Q: The target is ATP phosphoribosyltransferase from Marinobacter nauticus, possibly a single domain of it: MTDSITIALSKGRILEETLPLLAEAGIELVDDVKKSRKLVFPTTDPNVRILIIRATDVPTYVQYGGADLGVTGKDVLMEHGGDGLYEPLDLNISRCRLMTAGKKGEQPPAGRIRVATKFVNLARRYYAAQGRQADIIKLYGAMELAPILNLADEIVDIVDTGNTLKANGLEPRELIDHISSRLVVNRASMKMKHGQINPIIEKMSAAVERRRDS

The starting design is a 71-residue minibinder: QDPYKDRWFRFLARALKEGLLKYSEFLKVIEGKDLEEFEEWLRRNGEEDLLREMRESETEEDREYREQRLQ

Co-folded model of the target and the binder:
């Protein structure tokens, strides 16, 4: 008997941009997710359902088997660490850069550095790999203001055009990574449900490639 | 009380008081579920003047945005 497949998604841009890719795999929502307080939704594939949760919770749900697959940003995955996850596919949506940044024209301190970010674990690993001692200050947004208020020497944040940095007297310094939404799979599910999961991965991969060709 | 949230609210309050963060920008940054908690935090921490200024600066567009976020 085929087990059901649960795919974790989050509302907003991830849902909107992932649904067309899933549709090419025969997986379409039948209910209006935006108007519902439900968390679990059926699809046109009777063996596949969608779980709506916050993007930041997706790696944990997939890691522990609350979902078999999930979609979230690479930044979220880096913050989580990736344990128990298989990352087979870059969906090539929601593209941006993860960067360090600071006040224009200032040099970071030679020693211990204060860093404001919402990506605490990611930042700790990044600065440790650079051989730097960093005091990480967790903020949930408006990180651009932390250097202005003299609360941090650098920030770690998502940068698209850099216009927000420039408007606040900041400049990008180092590129940490290129960010896009990634498909992740529970490692055990990949082993035990591979016959159901591999076709989904393959069809989504083909859909991603077709979108590059348009 | 979440110690990360206390630092977050203190940061927001300071940014608002110094004019570096406008009320309309604040509404885009704060999660809708945290708005009432932030206002209560302001009262508990002696920032009632800031809260009054925020309320007085709210435009009709700000109010519509805020109400959309709370639904």
């Amino acid at each position: 008997m085929t087990d059901s497949i649960t795919i974790a998604l989050s509302k907003g841009r991830i849902l909107e941009e992932t649904l067309p890719l899933l549709a090419e795999a025969g997986i379409e929502l039948v209910d209006d997710v935006k108007k519902s307080r439900k968390l679990v939704f059926p699809t046109t594939d009777p063996n596949v359902r969608i779980l709506i949760i916050r993007a930041t919770d997706v790696p944990t749900y997939v890691q522990y088997g609350g979902a078999d697959l999930g979609v979230t940003g690479k930044d979220v995955l880096m913050e989580h660490g990736g344990d128990g996850l298989y990352e087979p596919l870059d969906l090539n949506i929601s593209r941006c850069r993860l960067m360090t940044a600071g006040k224009k024209g200032e040099q970071p301190p030679a020693g211990r550095i204060r860093v404001a970010t919402k990506f605490v674990n990611l930042a700790r690993r990044y600065y440790a790999a650079q051989g730097r001692q960093a005091d990480i200050i967790k903020l949930y947004g408006a990180m651009e203001l932390a250097p202005i208020l003299n609360l941090a020497d650098e920030i770690v944040d998502i940068v698209d055009t850099g216009n927000t940095l420039k408007a606040n007297g900041l400049e990008p310094r180092e590129l940490i990574d290129h960010i896009s939404s990634r498909l992740v799979v529970n490692r055990a599910s990949m082993k035990m449900k591979h016959g159901q999961i591999n076709p989904i991965i393959e069809k989504m991969s083909a859909a991603v490639e077709r979108r590059r060709d348009s | 009380q979440d110690p990360y949230k206390d630092r977050w609210f203190r940061f927001l309050a300071r940014a608002l008081k110094e004019g570096l963060l406008k009320y309309s920008e604040f509404l885009k940054v704060i999660e809708g579920k945290d708005l009432e908690e932030f206002e209560e935090w302001l009262r508990r921490n002696g920032e009632e003047d800031l809260l009054r200024e925020m309320r007085e600066s709210e435009t009709e567009e700000d109010r519509e945005y805020r109400e959309q976020r709370l639904q």

How does it sit on the target?

A: All structures and binding changes here are computed, with no lab measurement behind them. The binder's first helix lays Y4 against target K138 and Y140, and W8 along target L139, Y140 and G141. Its F11 rests in a hydrophobic patch of target L139, A142, L145, A146, L149 and L151. Binder R14 and E18 meet target L149, with R14 hydrogen-bonding to its backbone. In the following loop, binder L20 covers target L145, I148 and L149, and L21 touches L145. Binder V29 lies against target G141 and A142, while K33 sits near the like-charged target R54.

Q: Does F11M+L20M+L21F confer improved recognition of the target?

A: No, predicted recognition worsens. Binder M11 keeps much of the hydrophobic patch but loses target A146 and L149. The new M20 and F21 meet the same residues as the leucines do. Despite added contacts from binder K5, W8 and A15, the starting design stays ahead, and this step cannot show which mutation is responsible.

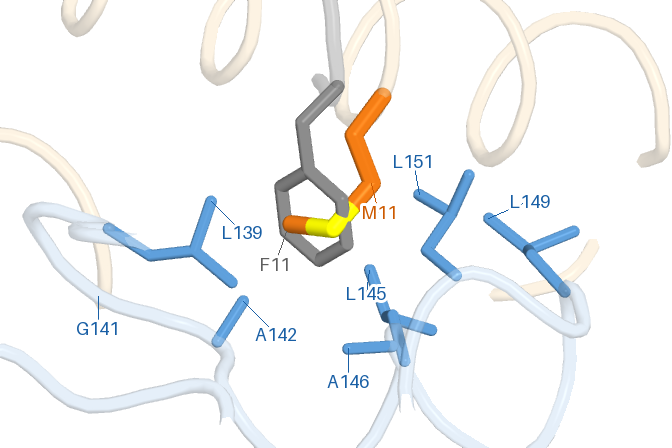
F11M beside target L139, A142, L145 and L149, with the old side chain gray, the new one orange and target residues blue. These views use one predicted model apiece and draw its polar contacts as dashes; a bond that most other predictions lack is treated as absent in the text.

Q: Say whether F11M alone raises binding.

A: It does, in the prediction, and it is carried forward. M11 keeps all of phenylalanine's partners except target L149. Binder W8 gains a hydrogen bond to the target's G141 backbone and A15 reaches target L145, though L20 loses it. Flexible methionine may let the helix settle better than a rigid ring does. This also points to the loop mutations, singly or together, as the previous step's problem.

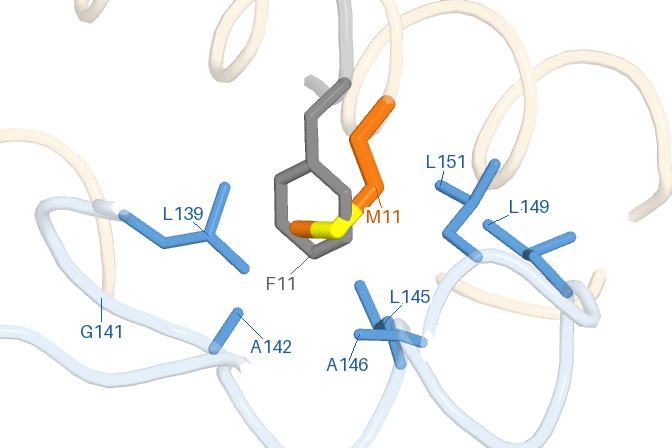
F11M among target L139, A142, L145, A146, L149 and L151.

Q: Might the K22S variant be expected to bind more poorly?

A: No; binding should be similar. Neither lysine nor serine at this binder loop position makes lasting contact with the target, so K22 stays.

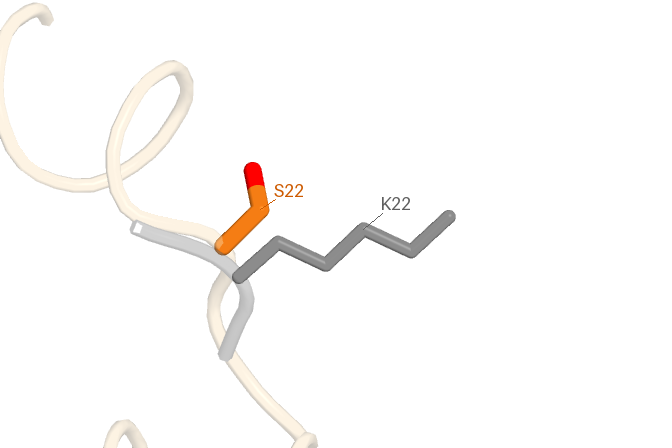
K22S, with no target residue near enough to draw.

Q: How does M11K+R14S+L21A change affinity?

A: It probably lowers it sharply, and the binder has no reliable placement. The variant puts a charge where M11 meets the hydrophobic patch, removes the arginine that bonds to target L149, and trims the leucine touching target L145. Any of these could contribute.

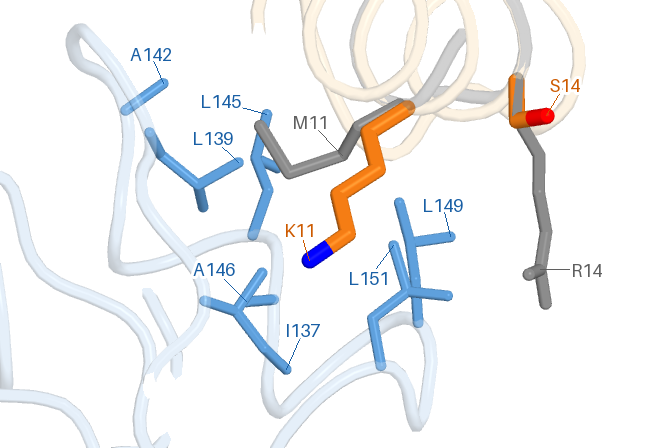
M11K and R14S near target L139, L145, L149 and L151, with the variant laid onto the earlier design's pose.

Q: Is this binder improved by W8Y?

A: It appears not; predicted binding is far worse, with no dependable pose. Binder W8 lies along target L139, Y140 and G141 and hydrogen-bonds to the G141 backbone. Tyrosine is aromatic too, but its smaller ring and differently placed donor probably cannot reproduce that fit.

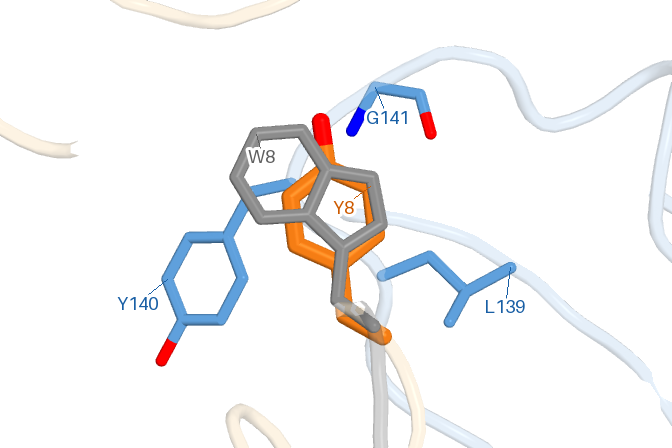
W8Y beside target L139, Y140 and G141.

Q: Would the W8L variant outcompete the best design so far?

A: No, it is predicted to lose by a wide margin, again without a trustworthy placement. Leucine has neither tryptophan's broad face nor a side-chain donor for the target's G141 backbone. Hydrophobicity alone seems insufficient here.

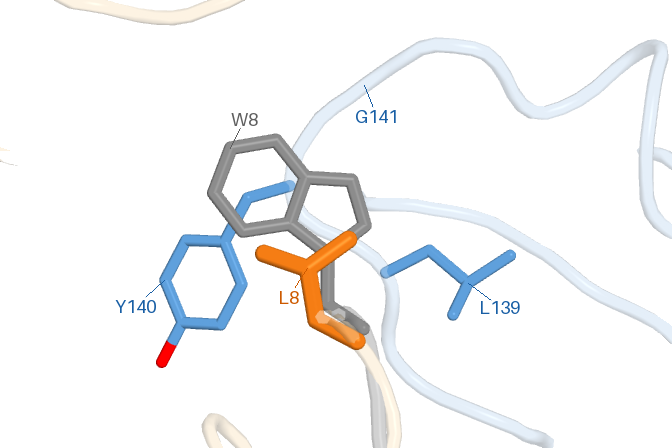
W8L by target L139, Y140 and G141, with the variant laid onto the earlier design's pose.

Q: Does K5R+M11R+R14E confer improved recognition?

A: No, predicted recognition falls steeply, and how the binder sits becomes uncertain. K5R keeps the charge beside target Y140, M11R brings a charge to the hydrophobic patch, and R14E reverses the one beside target L149. Burying arginine is a plausible cost, but it is not tested alone.

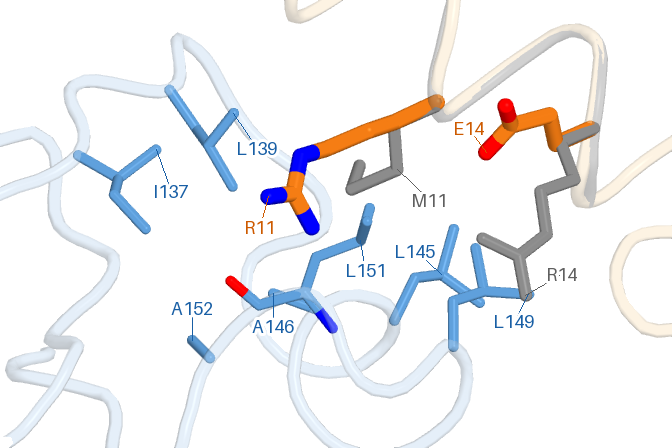
M11R and R14E near target L139, L145, L149 and L151, with the variant laid onto the earlier design's pose.

Q: Say whether W8T raises binding.

A: It doesn't; it lowers predicted binding, and the binder takes a different pose. T8 hydrogen-bonds to the backbone of target K138, giving up tryptophan's contacts with L139, Y140 and G141. That bond apparently cannot replace the large ring's fit.

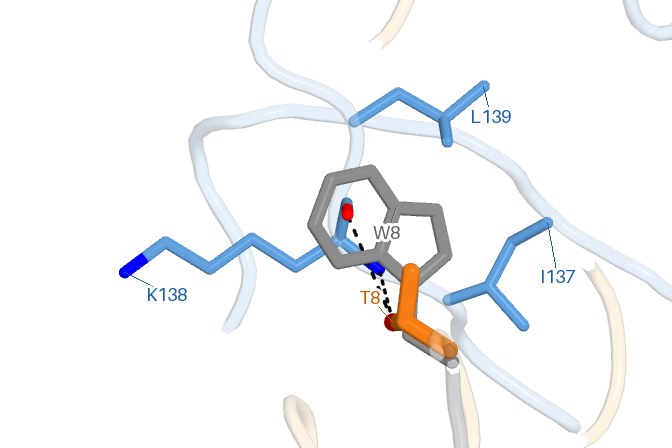
W8T near target I137, K138 and L139, with the old binder laid onto the new pose.

Q: Might the Y4E+A15G+V29N variant be expected to bind more poorly?

A: No; it should bind better, and all three mutations are carried forward. Binder E4 loses target Y140 but stays against K138, whose positive charge may suit it. G15 only grazes target L145 and L149. N29 keeps valine's contacts and adds a hydrogen bond to the target's A142 backbone, while binder R14 loses its bond to L149. The new bond may help, but the gain belongs to the set.

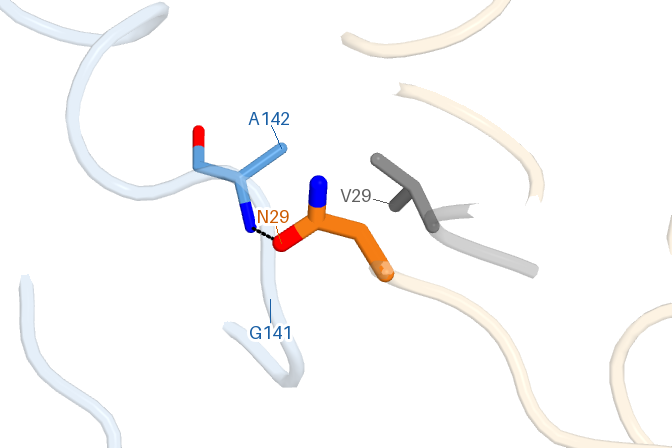
V29N beside target G141 and A142.

Q: How does K5R+M11Y+L20S change affinity?

A: It probably reduces it greatly, with no clear pose emerging. Alongside the conservative change by target Y140, M11Y brings a rigid ring and a hydroxyl into the hydrophobic patch, and L20S removes the leucine covering target I148 and L149. Both could hurt, though their effects cannot be separated.

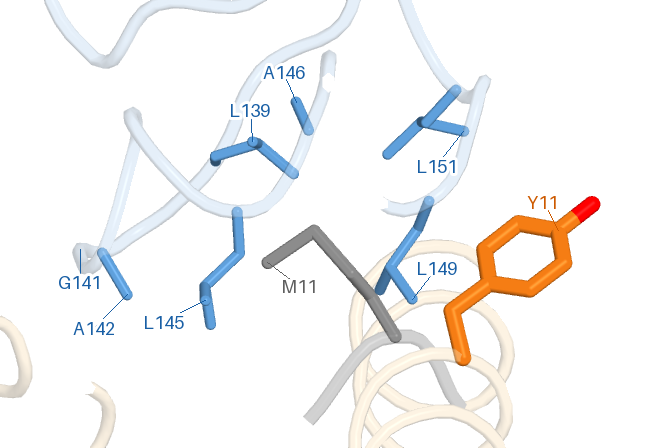
M11Y among target L139, A142, L145, A146, L149 and L151.

Q: Is this binder improved by R7W+W8L+G15I?

A: It appears not; predicted binding drops heavily, with no credible placement. Binder R7, by now against target I137, becomes a bulky ring, and G15 gains a branched side chain near target L145 and L149. W8L is already very damaging alone in an earlier design, so this says little about the other two.

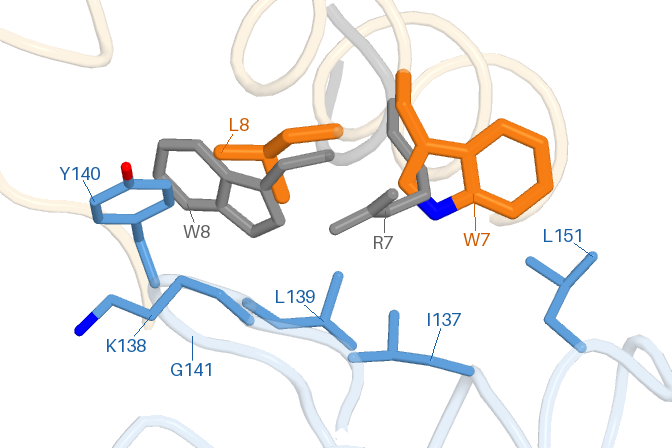
W8L and R7W near target I137, K138, L139, Y140 and G141, with the variant laid onto the earlier design's pose.

Q: Would the E18Q+R69L variant outcompete the best design so far?

A: Yes, in the prediction it would, and both mutations are kept. Binder Q18 just brushes target L149, as glutamate does, and position 69, in the binder's fifth helix, has no stable target contact either way. Removing a charge near a hydrophobic surface might help, but the contacts do not explain the gain.

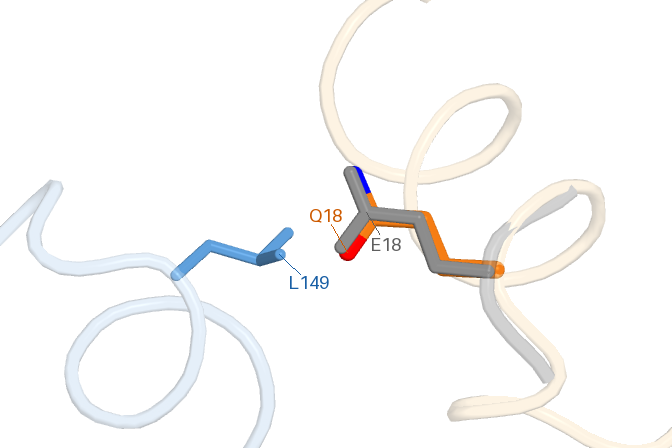
E18Q beside target L149.

Q: Does M11A confer improved recognition?

A: No, predicted recognition is much worse. Methionine lies against target L139, A142, L145, A146 and L151, whereas alanine only skims L145, L149 and L151. With nothing else mutated, this suggests that the patch needs a side chain long enough to fill it.

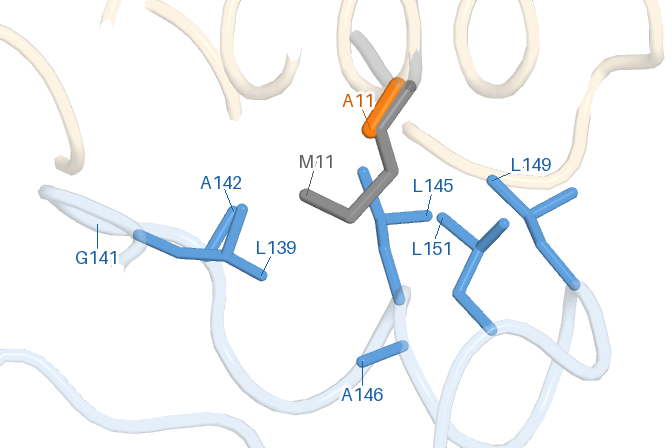
M11A facing target L139, A142, L145, A146, L149 and L151.

Q: Say whether R7D+L21E+E31K raises binding.

A: It doesn't; predicted binding falls a long way, and the placement is unreliable. R7D shortens the side chain against target I137, and L21E puts a charge by target L145. Binder E31 forms a salt bridge with target R54 in the best design so far, and lysine there would be expected to repel it. Each is a possible cause.

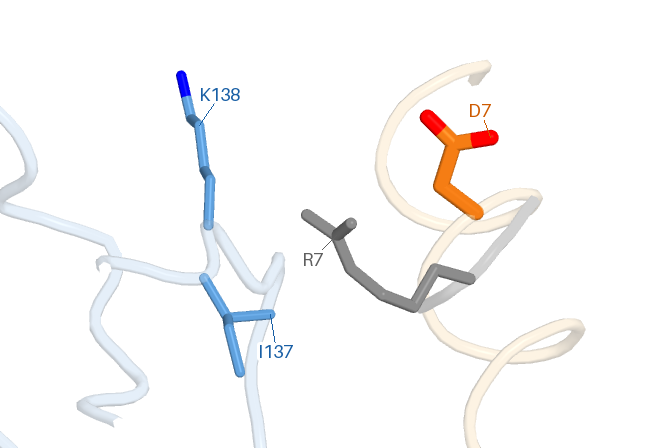
R7D near target I137 and K138.

Q: Might the W8H variant be expected to bind more poorly?

A: Yes, poorer binding is expected. Histidine still lies along target L139, Y140 and G141, but bonds to the backbone of Y140 instead of G141. It shares tryptophan's ring NH, which may help preserve those contacts, while offering less surface.

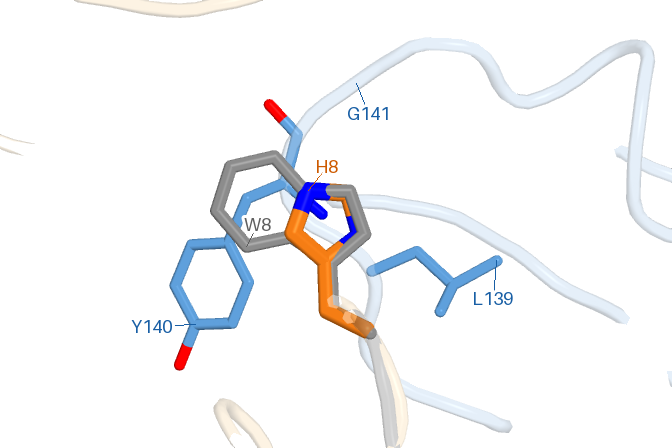
W8H beside target L139, Y140 and G141.

Q: How does Q18I+L20S change affinity?

A: It probably lowers it severely, leaving no convincing pose. Binder Q18 has only a glancing contact with target L149, whereas L20 covers I148 and L149. Losing that leucine is the likelier cost, and L20S appears in an earlier large loss too, but never alone.

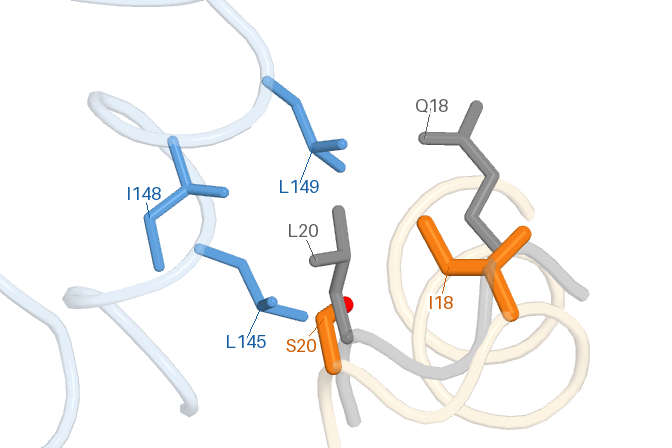
L20S and Q18I near target L145, I148 and L149.

Q: Is this binder improved by Q18V?

A: It appears not; predicted binding worsens. Valine loses glutamine's faint contact with target L149. It is shorter, and its branching suits a helix less well, which may matter more than so slight a contact. This also means Q18I could share the blame in the previous step.

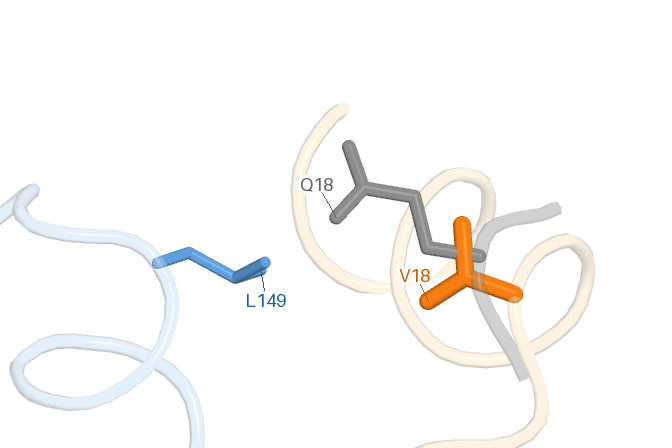
Q18V near target L149.

Q: Which design comes out best overall?

A: The one carrying Y4E+F11M+A15G+E18Q+V29N+R69L, which has a confidently modelled interface and is predicted to bind far better than the start. Its sequence is: QDPEKDRWFRMLARGLKQGLLKYSEFLKNIEGKDLEEFEEWLRRNGEEDLLREMRESETEEDREYREQLLQ

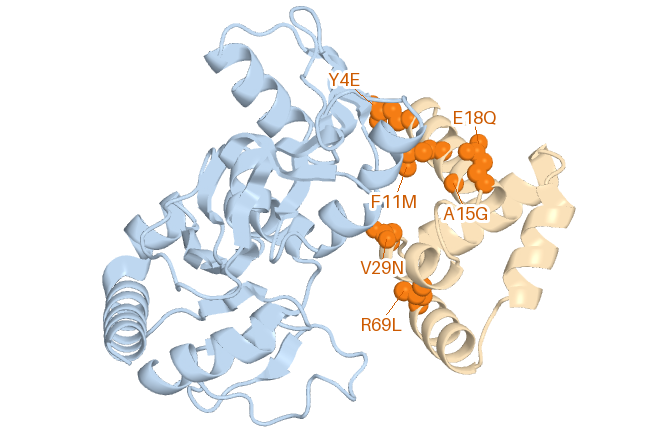
The final complex, with the target pale blue, the binder pale orange and side chains that differ from the start as orange spheres.

Q: What does this target want from a binder?

A: The predictions most clearly favor two anchors on the binder's first helix. Position 8 wants tryptophan, spread along target L139 to G141 and bonded to the G141 backbone; tyrosine, leucine, threonine and histidine all fall short. Position 11 wants a long, flexible hydrophobic side chain for the patch around target L139, A142, L145, A146 and L151. Methionine does better than phenylalanine and far better than alanine.

Around these, with support only from combined mutations, the predictions favor leucines at binder positions 20 and 21 over target L145, I148 and L149, and N29 bonded to the target's A142 backbone. The best design also sets E31 against target R54, and E4, K5, R7 and R14 against target K138, Y140, I137 and L149 respectively. At binder position 18, glutamine is preferred to valine.

The predictions argue against replacing W8 or shrinking M11 and, less certainly, against charged or polar side chains at binder positions 11, 20 and 21, or a positive charge facing target R54.